The target is an anti-sigma factor antagonist from Streptomyces.

Target sequence: MPPPQLNVYRHDRDTRALITLAGEIDLATAPQVSKALAECLPDGIRSIDVDLTAVTFCGASGLNAFLTAFRLVTDAGMTLRLHYPSQTMARVIEITGTGFLLHPVLTGRARSHRVPVAVGGAL

Starting antibody Fv, numbered sequentially along VH and VL: VH: QVQLVQSGAEVKKPGASVKVSCKASGYTLTNANIEWVRQAPRQGLEWMGEIILIINTARLNQKFKDRVTMTRDTSTSTVYMELSSLRSEDTAVYYCARSEKFDGPEYWGQGTLVTVSS VL: DIVMTQTPLSLSVTPGQPASISCRSSQSLLYSDGETLLYWYLHKPGQPPQLLIYEASNRESGVPDRFSGSGSGTDFTLKISRVEAEDVGVYYCMQSYQQPHTFGGGTKVEIK

This is the structural model for those sequences.
């Protein structure tokens, strides 16, 4: 069989969802990430935390999935935060100016008209 | 009804290793994390790290770099913390504790005294 | 690392009198979801630590209502409205905002 799989685990507590990812996030697996994040919206979740501890690779399609989800979630008045990126992924986030994925601005609130315009597609 | 039962006290010499067990009962080891915290004599509490059970992956306090290993045995609902290259300053009570997500631990084991002496 | 500073280091209280314990963090513990990741524990002699207050102000199930937590940002307080003999022990604040998780130095509460 072709490329490694991605495992996606979800654990909810009250209105918080923890999404734990294990494996590689590439063109083939990024849709699994997008689906898991989008499914939180109808479930009454107000905050999403993504644990990247076991993510061994995240390509441009993976970063774009997170950026798209961030916009979708913040437009709904929810929060999204990534935790424990690999050194490589953290560096990519830093140089692309997408640090809000790790450290969201204005705790607990989305800024509907302040989502950065130029952050997607730089990978 | 969550209970964490730890292995008994140990006496070790400097340079040895110790492996402390922490068995969960009355609860399913699914999306929980097991954290390890120690307390040396007349000292405060010190976080050593955690194991994320669903992915069997540990995140460790850098202070213990390369000396600590955390593992699980799914067949026995048991997690282990192994501390190597023991020094006298590693004499402490070692606790395992269960936490959910990014919360502080709610349920603690009874503690395991590890004494390191020549 | 986030430094957690507790005051006082010890507290001797007449039974039935109130007690107040202060905890200060070296940076804000306010999380992105609006929750404050600050916890209070009681460590009684011969027992493991016991969670009293989670997320700065919420009492854990089974904890008497004489315990209350307050504060936000970097300054936190644990109050005991009427200290009882069973409240003797060392109280710790702890943050789970970032790793390594860190504890305050502890406040020993005794009955005089």
């Amino acid at each position: 069989m072709p490329p490694p799989q991605l495992n996606v685990y979800r654990h909810d507590r009250d209105t918080r969802a923890l999404i734990t990812l294990a494996g590689e996030i590439d063109l083939a697996t990024a849709p699994q990430v997008s689906k898991a994040l989008a499914e939180c919206l109808p479930d009454g979740i107000r905050s999403i935390d993504v644990d990247l501890t076991a993510v061994t690779f995240c390509g441009a399609s993976g970063l774009n999935a997170f950026l798209t989800a961030f916009r979708l979630v913040t437009d709904a008045g929810m929060t999204l935060r990534l935790h424990y990126p690999s050194q490589t992924m953290a560096r990519v986030i830093e140089i692309t100016g997408t640090g809000f994925l790790l450290h969201p601005v204005l705790t607990g609130r989305a800024r509907s008209h302040r989502v950065p315009v130029a952050v997607g597609g730089a990978l | 009804q969550v209970q964490l039962v730890q292995s008994g006290a140990e006496v070790k010499k400097p340079g040895a290793s110790v492996k402390v067990s922490c068995k969960a009962s009355g609860y399913t080891l699914t999306n929980a994390n097991i954290e390890w915290v120690r307390q040396a004599p007349r000292q405060g509490l010190e976080w050593m790290g955690e194991i994320i059970l669903i992915i069997n992956t540990a995140r460790l306090n850098q202070k213990f770099k390369d000396r600590v290993t955390m593992t699980r045995d799914t067949s026995t609902s048991t997690v282990y913390m192994e501390l190597s290259s023991l020094r006298s300053e590693d004499t402490a009570v070692y606790y395992c504790a269960r936490s959910e997500k990014f919360d502080g631990p709610e349920y603690w084991g009874q503690g395991t005294l590890v004494t390191v002496s020549s | 690392d986030i430094v957690m500073t507790q005051t006082p280091l010890s507290l001797s209280v007449t039974p039935g009198q109130p007690a107040s314990i202060s905890c200060r963090s070296s940076q804000s513990l306010l999380y992105s979801d609006g929750e404050t990741l600050l916890y209070w524990y009681l460590h009684k002699p011969g027992q493991p630590p016991q969670l009293l207050i989670y997320e700065a102000s919420n009492r854990e199930s089974g904890v008497p209502d004489r315990f209350s937590g307050s504060g936000s940002g970097t300054d936190f307080t644990l109050k005991i409205s009427r200290v009882e003999a069973e409240d003797v022990g060392v109280y710790y604040c702890m943050q789970s905002y970032q790793q390594p998780h860190t504890f305050g130095g502890g406040t020993k509460v005794e009955i005089k």

All structures and outcomes here come from computational prediction, not from measurement.

## VH F102H

Against the starting design, VH F102H is predicted to give a much poorer binder. The phenylalanine, in CDR-H3, rests against target L18, D49 and H83, whereas the histidine candidate cannot be placed reliably on the target. A smaller, more polar ring may suit this patch poorly. The starting design stays.

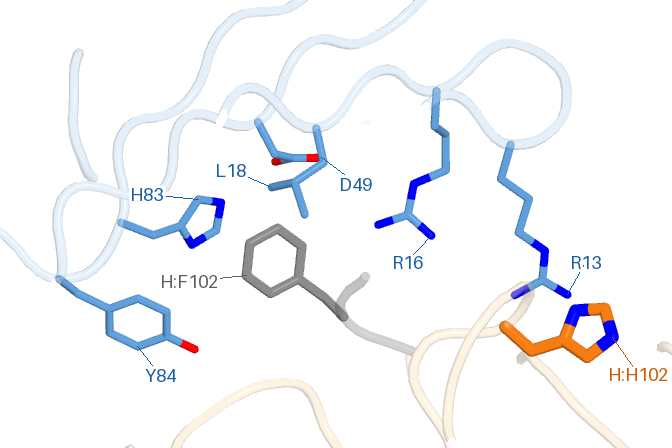
VH F102H is overlaid on the earlier pose, with the old side chain gray, the new one orange and target R13, R16, L18, D49, H83 and Y84 blue. Each close-up shows one of several predicted models, with close polar atoms joined by dashes; the text counts only contacts that most of the models share.

## VH I55V

VH I55V seems to enhance predicted affinity. In CDR-H2, valine keeps isoleucine's contacts with target Y9, T20 and A54 and adds A22. The pose shifts, and VH N31 loses its hydrogen bond to target H11. The shorter hydrophobic side chain may seat more snugly, and the mutation is carried forward.

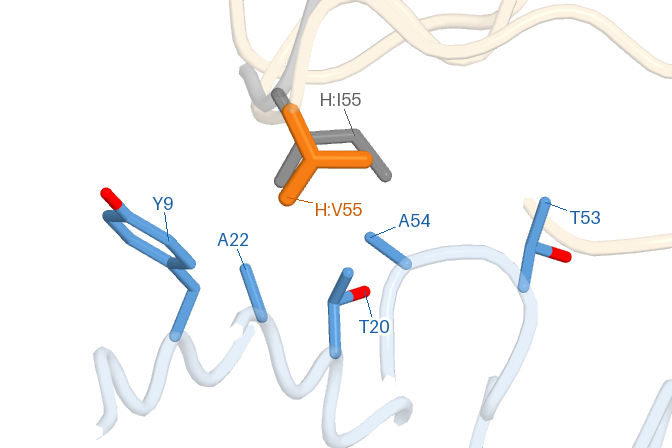
VH I55V is shown with target Y9, T20, A22, T53 and A54.

## VH V55Q

Checked in silico, VH V55Q looks like a major downgrade. No dependable pose emerges. Glutamine is longer and polar, and probably fits badly where valine meets target Y9, T20, A22 and A54. Valine is retained.

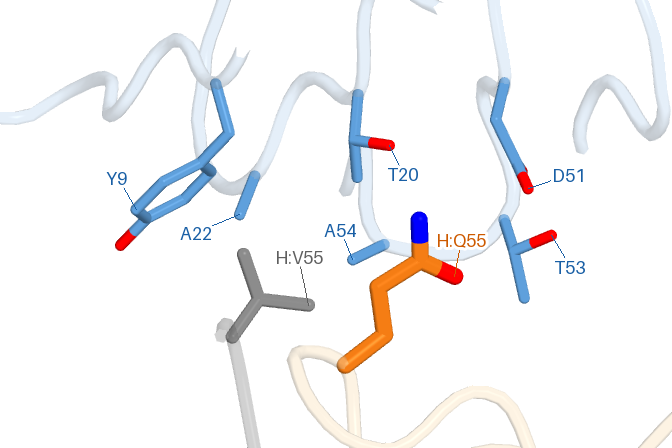
VH V55Q is shown with target Y9, T20, A22, D51, T53 and A54.

## VL Q99E

For the VL Q99E candidate, predicted affinity holds about steady. This CDR-L3 residue still lies against target Y84 and now hydrogen-bonds to it, but the pose shifts and VH N31 loses contact with target H11. The gain and loss may cancel, and the mutation is not kept.

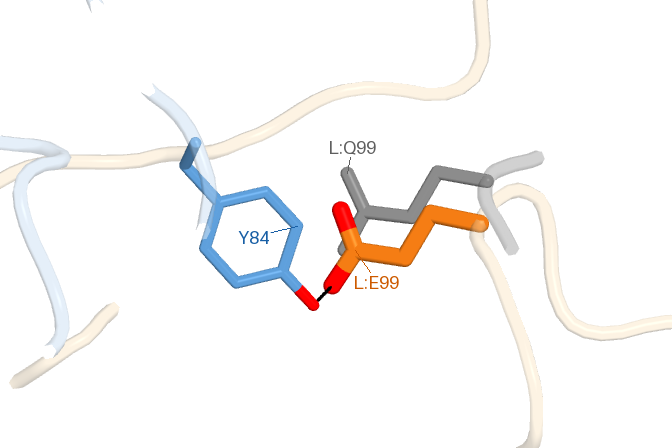
VL Q99E appears beside target Y84.

## VL D33E

Our model suggests that VL D33E has little effect on recognition of the target. Neither acid contacts the target consistently from this CDR-L1 position. VL Y31 gains a backbone hydrogen bond with target R81 and VL E35 packs against target R16, without evident benefit. Aspartate stays.

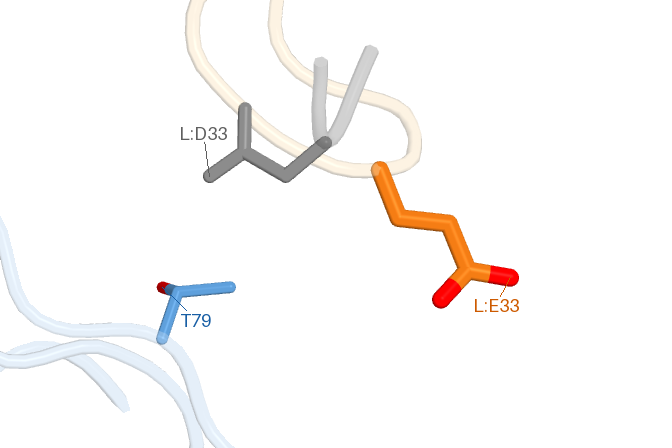
VL D33E is shown with target T79.

## VH N31H

Against the best design so far, VH N31H is predicted to leave binding essentially unchanged. Both side chains touch target H11 from CDR-H1, which may explain the tolerance. VH E100 gains a hydrogen bond to the same target histidine, but the candidate is not adopted.

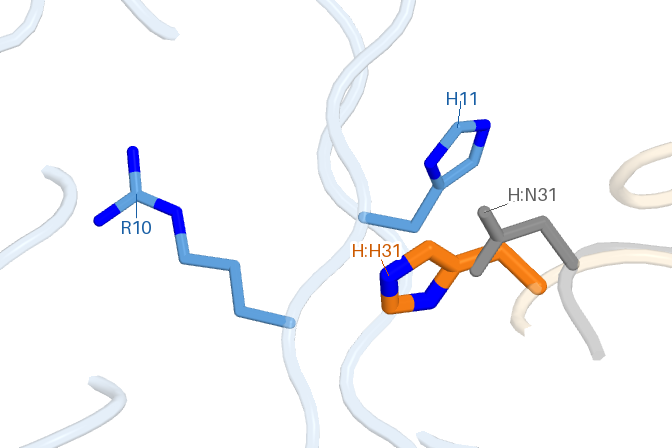
VH N31H appears with target R10 and H11.

## VH F102S

VH F102S seems to diminish predicted affinity. In the best design so far, phenylalanine spans target L18, D49, H83 and Y84, while serine makes no lasting contact. A new salt bridge from VH D103 to target R16 and contact between VL D33 and target S47 apparently cannot replace that packing. Phenylalanine is retained.

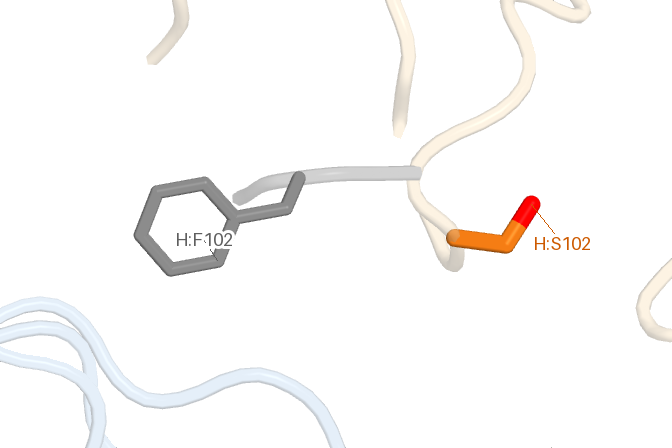
VH F102S is shown with the old binder overlaid on the new pose and no target residue near enough to draw.

## VH I52A

In silico, VH I52A looks like a downgrade. Isoleucine reaches target T53 from CDR-H2, and alanine does not. In the shifted pose, VH R59 loses its salt bridge to target D51 and hydrogen bond to T53, although VH D103 pairs with target R16. Isoleucine may help position the surrounding loop, and it stays.

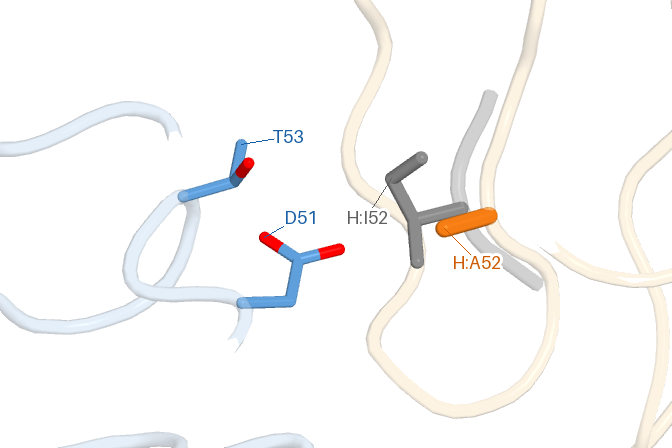
VH I52A is shown with target D51 and T53.

## VH R59F with VL S32Y

For the candidate combining VH R59F and VL S32Y, predicted affinity declines sharply. Beforehand, VH R59 in CDR-H2 forms a salt bridge with target D51, hydrogen-bonds to T53 and lies against T53 and Y84, while VL S32 in CDR-L1 touches target P104. The candidate has no reliable pose. Either aromatic replacement could be responsible, and both are dropped.

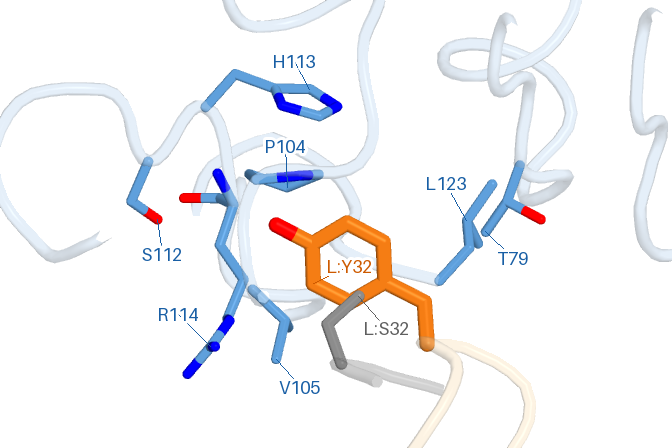
VL S32Y appears with target residues including T79, P104 and V105.

## VH R59F with VL G34S

Our model suggests that VH R59F with VL G34S severely hinders recognition of the target. VL G34 in CDR-L1 has no stable target contact to lose, and the candidate's placement is again uncertain. Suspicion falls on the shared VH R59F, which removes arginine's charge and hydrogen bonding, but it is never tested alone. Neither mutation is kept.

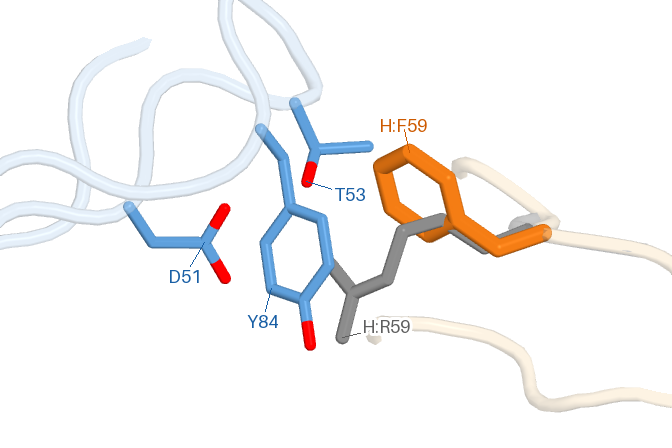
VH R59F is overlaid on the earlier pose beside target D51, T53 and Y84.

## VH N31G with VH F102M

Against the best design so far, VH N31G with VH F102M is predicted to give a comparable binder. Glycine only grazes target H11, and methionine keeps target D49 and H83 but loses L18 and Y84. As the pose shifts, VH T30 and E100 gain contacts with target H11, the latter including a hydrogen bond. Methionine's nonpolar bulk may partly substitute for the ring. The pair is not adopted.

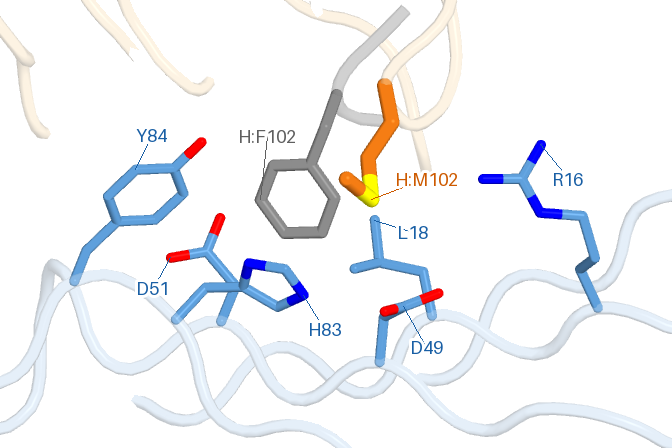
VH F102M is shown with target R16, L18, D49, D51, H83 and Y84.

## VH T57Y

VH T57Y seems to diminish predicted affinity greatly. Both side chains contact target T53 from CDR-H2, so the contacts do not explain the loss. The pose shifts, possibly to accommodate the large ring. Threonine stays.

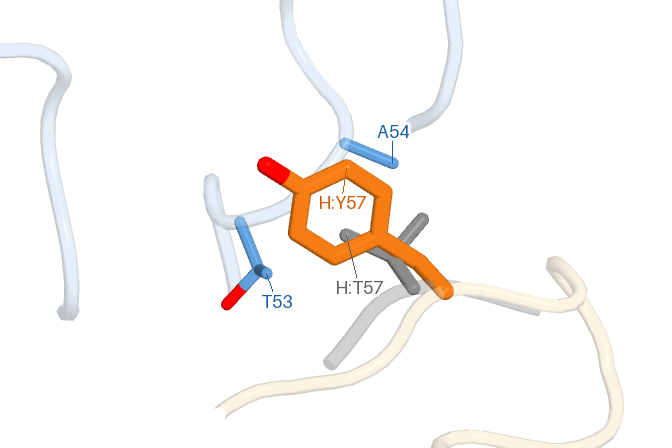
VH T57Y appears with target T53 and A54.

## VH N31L with VH F102Y

Checked in silico, VH N31L with VH F102Y looks like a steep downgrade. The original residues meet target H11 and the patch around target L18 and H83, respectively, but the candidate yields no trustworthy pose. Burying tyrosine's hydroxyl may be costly, although leucine's effect cannot be separated. Both are discarded.

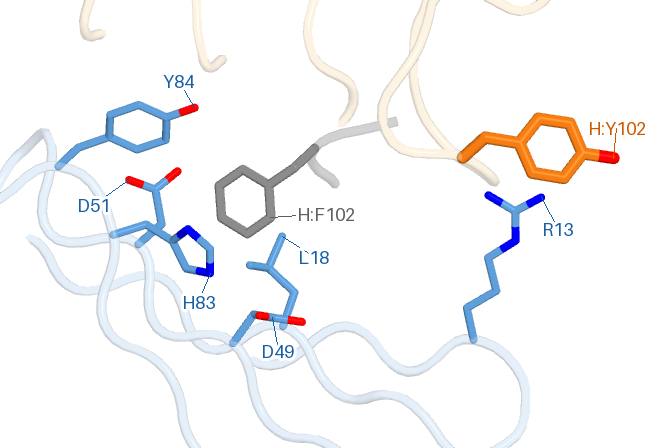
VH F102Y is overlaid on the earlier pose with target R13, L18, D49, D51, H83 and Y84.

## VL E35R

For the VL E35R candidate, predicted affinity improves. This CDR-L1 position trades a salt bridge with target R16 for packing against it, bringing like charges together. However, the pose shifts: VH D103 now pairs with target R16, and VH E100 hydrogen-bonds to target H11 and contacts R13. These CDR-H3 gains may outweigh the repulsion. The mutation joins VH I55V in the best design so far.

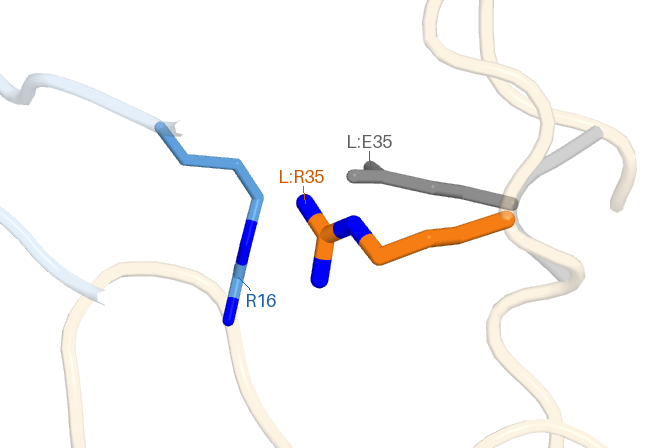
VL E35R is shown beside target R16, with the old binder overlaid on the new pose.

## VH R59Q

Our model suggests that VH R59Q hinders recognition of the target. In the current pose, arginine simply rests against target T53 and Y84. Glutamine keeps both contacts and hydrogen-bonds to target T53, while VH K101 reaches target Y84 as the pose shifts. These contacts do not account for the decline, though losing positive charge near target D51 might. Arginine stays.

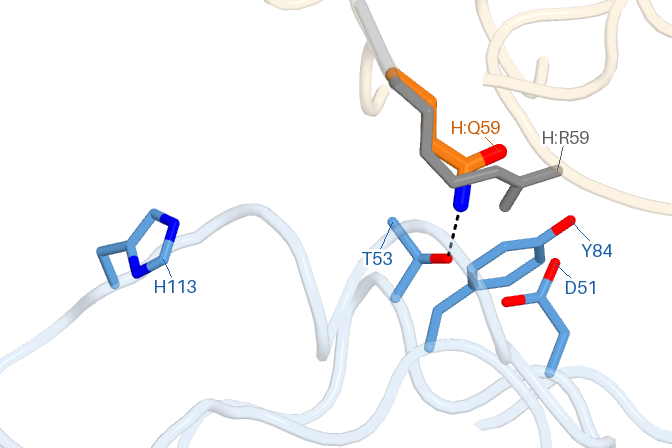
VH R59Q appears with target D51, T53, Y84 and H113.

## VH N56D

Against the best design so far, VH N56D is predicted to leave binding about the same. The pose shifts, but neither residue engages the target steadily from this CDR-H2 position, which may be why the added charge matters little. The mutation is not kept.

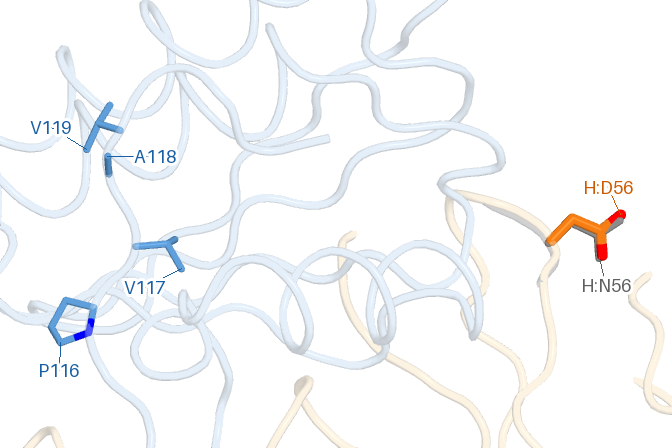
VH N56D is shown with target P116, V117, A118 and V119.

## VH K101G with VH E106D

Together, VH K101G and VH E106D seem to enhance predicted affinity. Both CDR-H3 positions give up contacts: glycine only brushes target L18, where lysine packs, and aspartate lacks glutamate's salt bridge to target R13. In the shifted pose, VH E100 pairs with target R13 and VH F102 extends its packing to target D51. The loop may settle more favorably, but neither mutation can be credited alone. Both are kept.

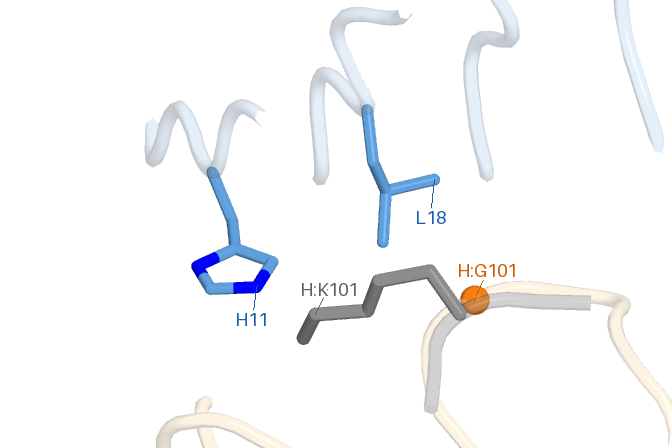
VH K101G appears with target H11 and L18.

## Final design and target preferences

The best design overall carries VH I55V, K101G and E106D with VL E35R. It is predicted to bind far better than the start, and its interface is modelled with confidence.

Final sequence: VH: QVQLVQSGAEVKKPGASVKVSCKASGYTLTNANIEWVRQAPRQGLEWMGEIILIVNTARLNQKFKDRVTMTRDTSTSTVYMELSSLRSEDTAVYYCARSEGFDGPDYWGQGTLVTVSS VL: DIVMTQTPLSLSVTPGQPASISCRSSQSLLYSDGRTLLYWYLHKPGQPPQLLIYEASNRESGVPDRFSGSGSGTDFTLKISRVEAEDVGVYYCMQSYQQPHTFGGGTKVEIK

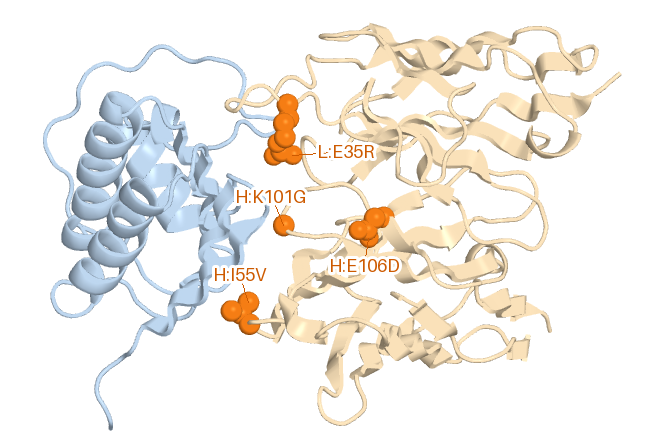
The final complex shows the target in pale blue, the binder in pale orange and side chains that differ from the start as orange spheres.

The predictions favor a bulky nonpolar residue at VH 102, against target L18, D49, H83 and Y84. In CDR-H2 they favor compact, hydrophobic VH V55 against target Y9, T20, A22 and A54, with VH I52 and T57 on target T53 and positively charged VH R59 beside target D51. Acidic VH E100 and D103 serve target R13 and R16 in a design containing VL R35 and the paired VH G101 and D106. VL Y31 hydrogen-bonds to target D49 and H83, although no replacement is tested.

They disfavor histidine or serine at VH 102, glutamine at VH 55 or 59, alanine at VH 52, tyrosine at VH 57, and the tested pairs containing VH R59F or F102Y. An added hydrogen bond does not ensure better predicted binding, so each mutation is best judged by its effect on the whole interface.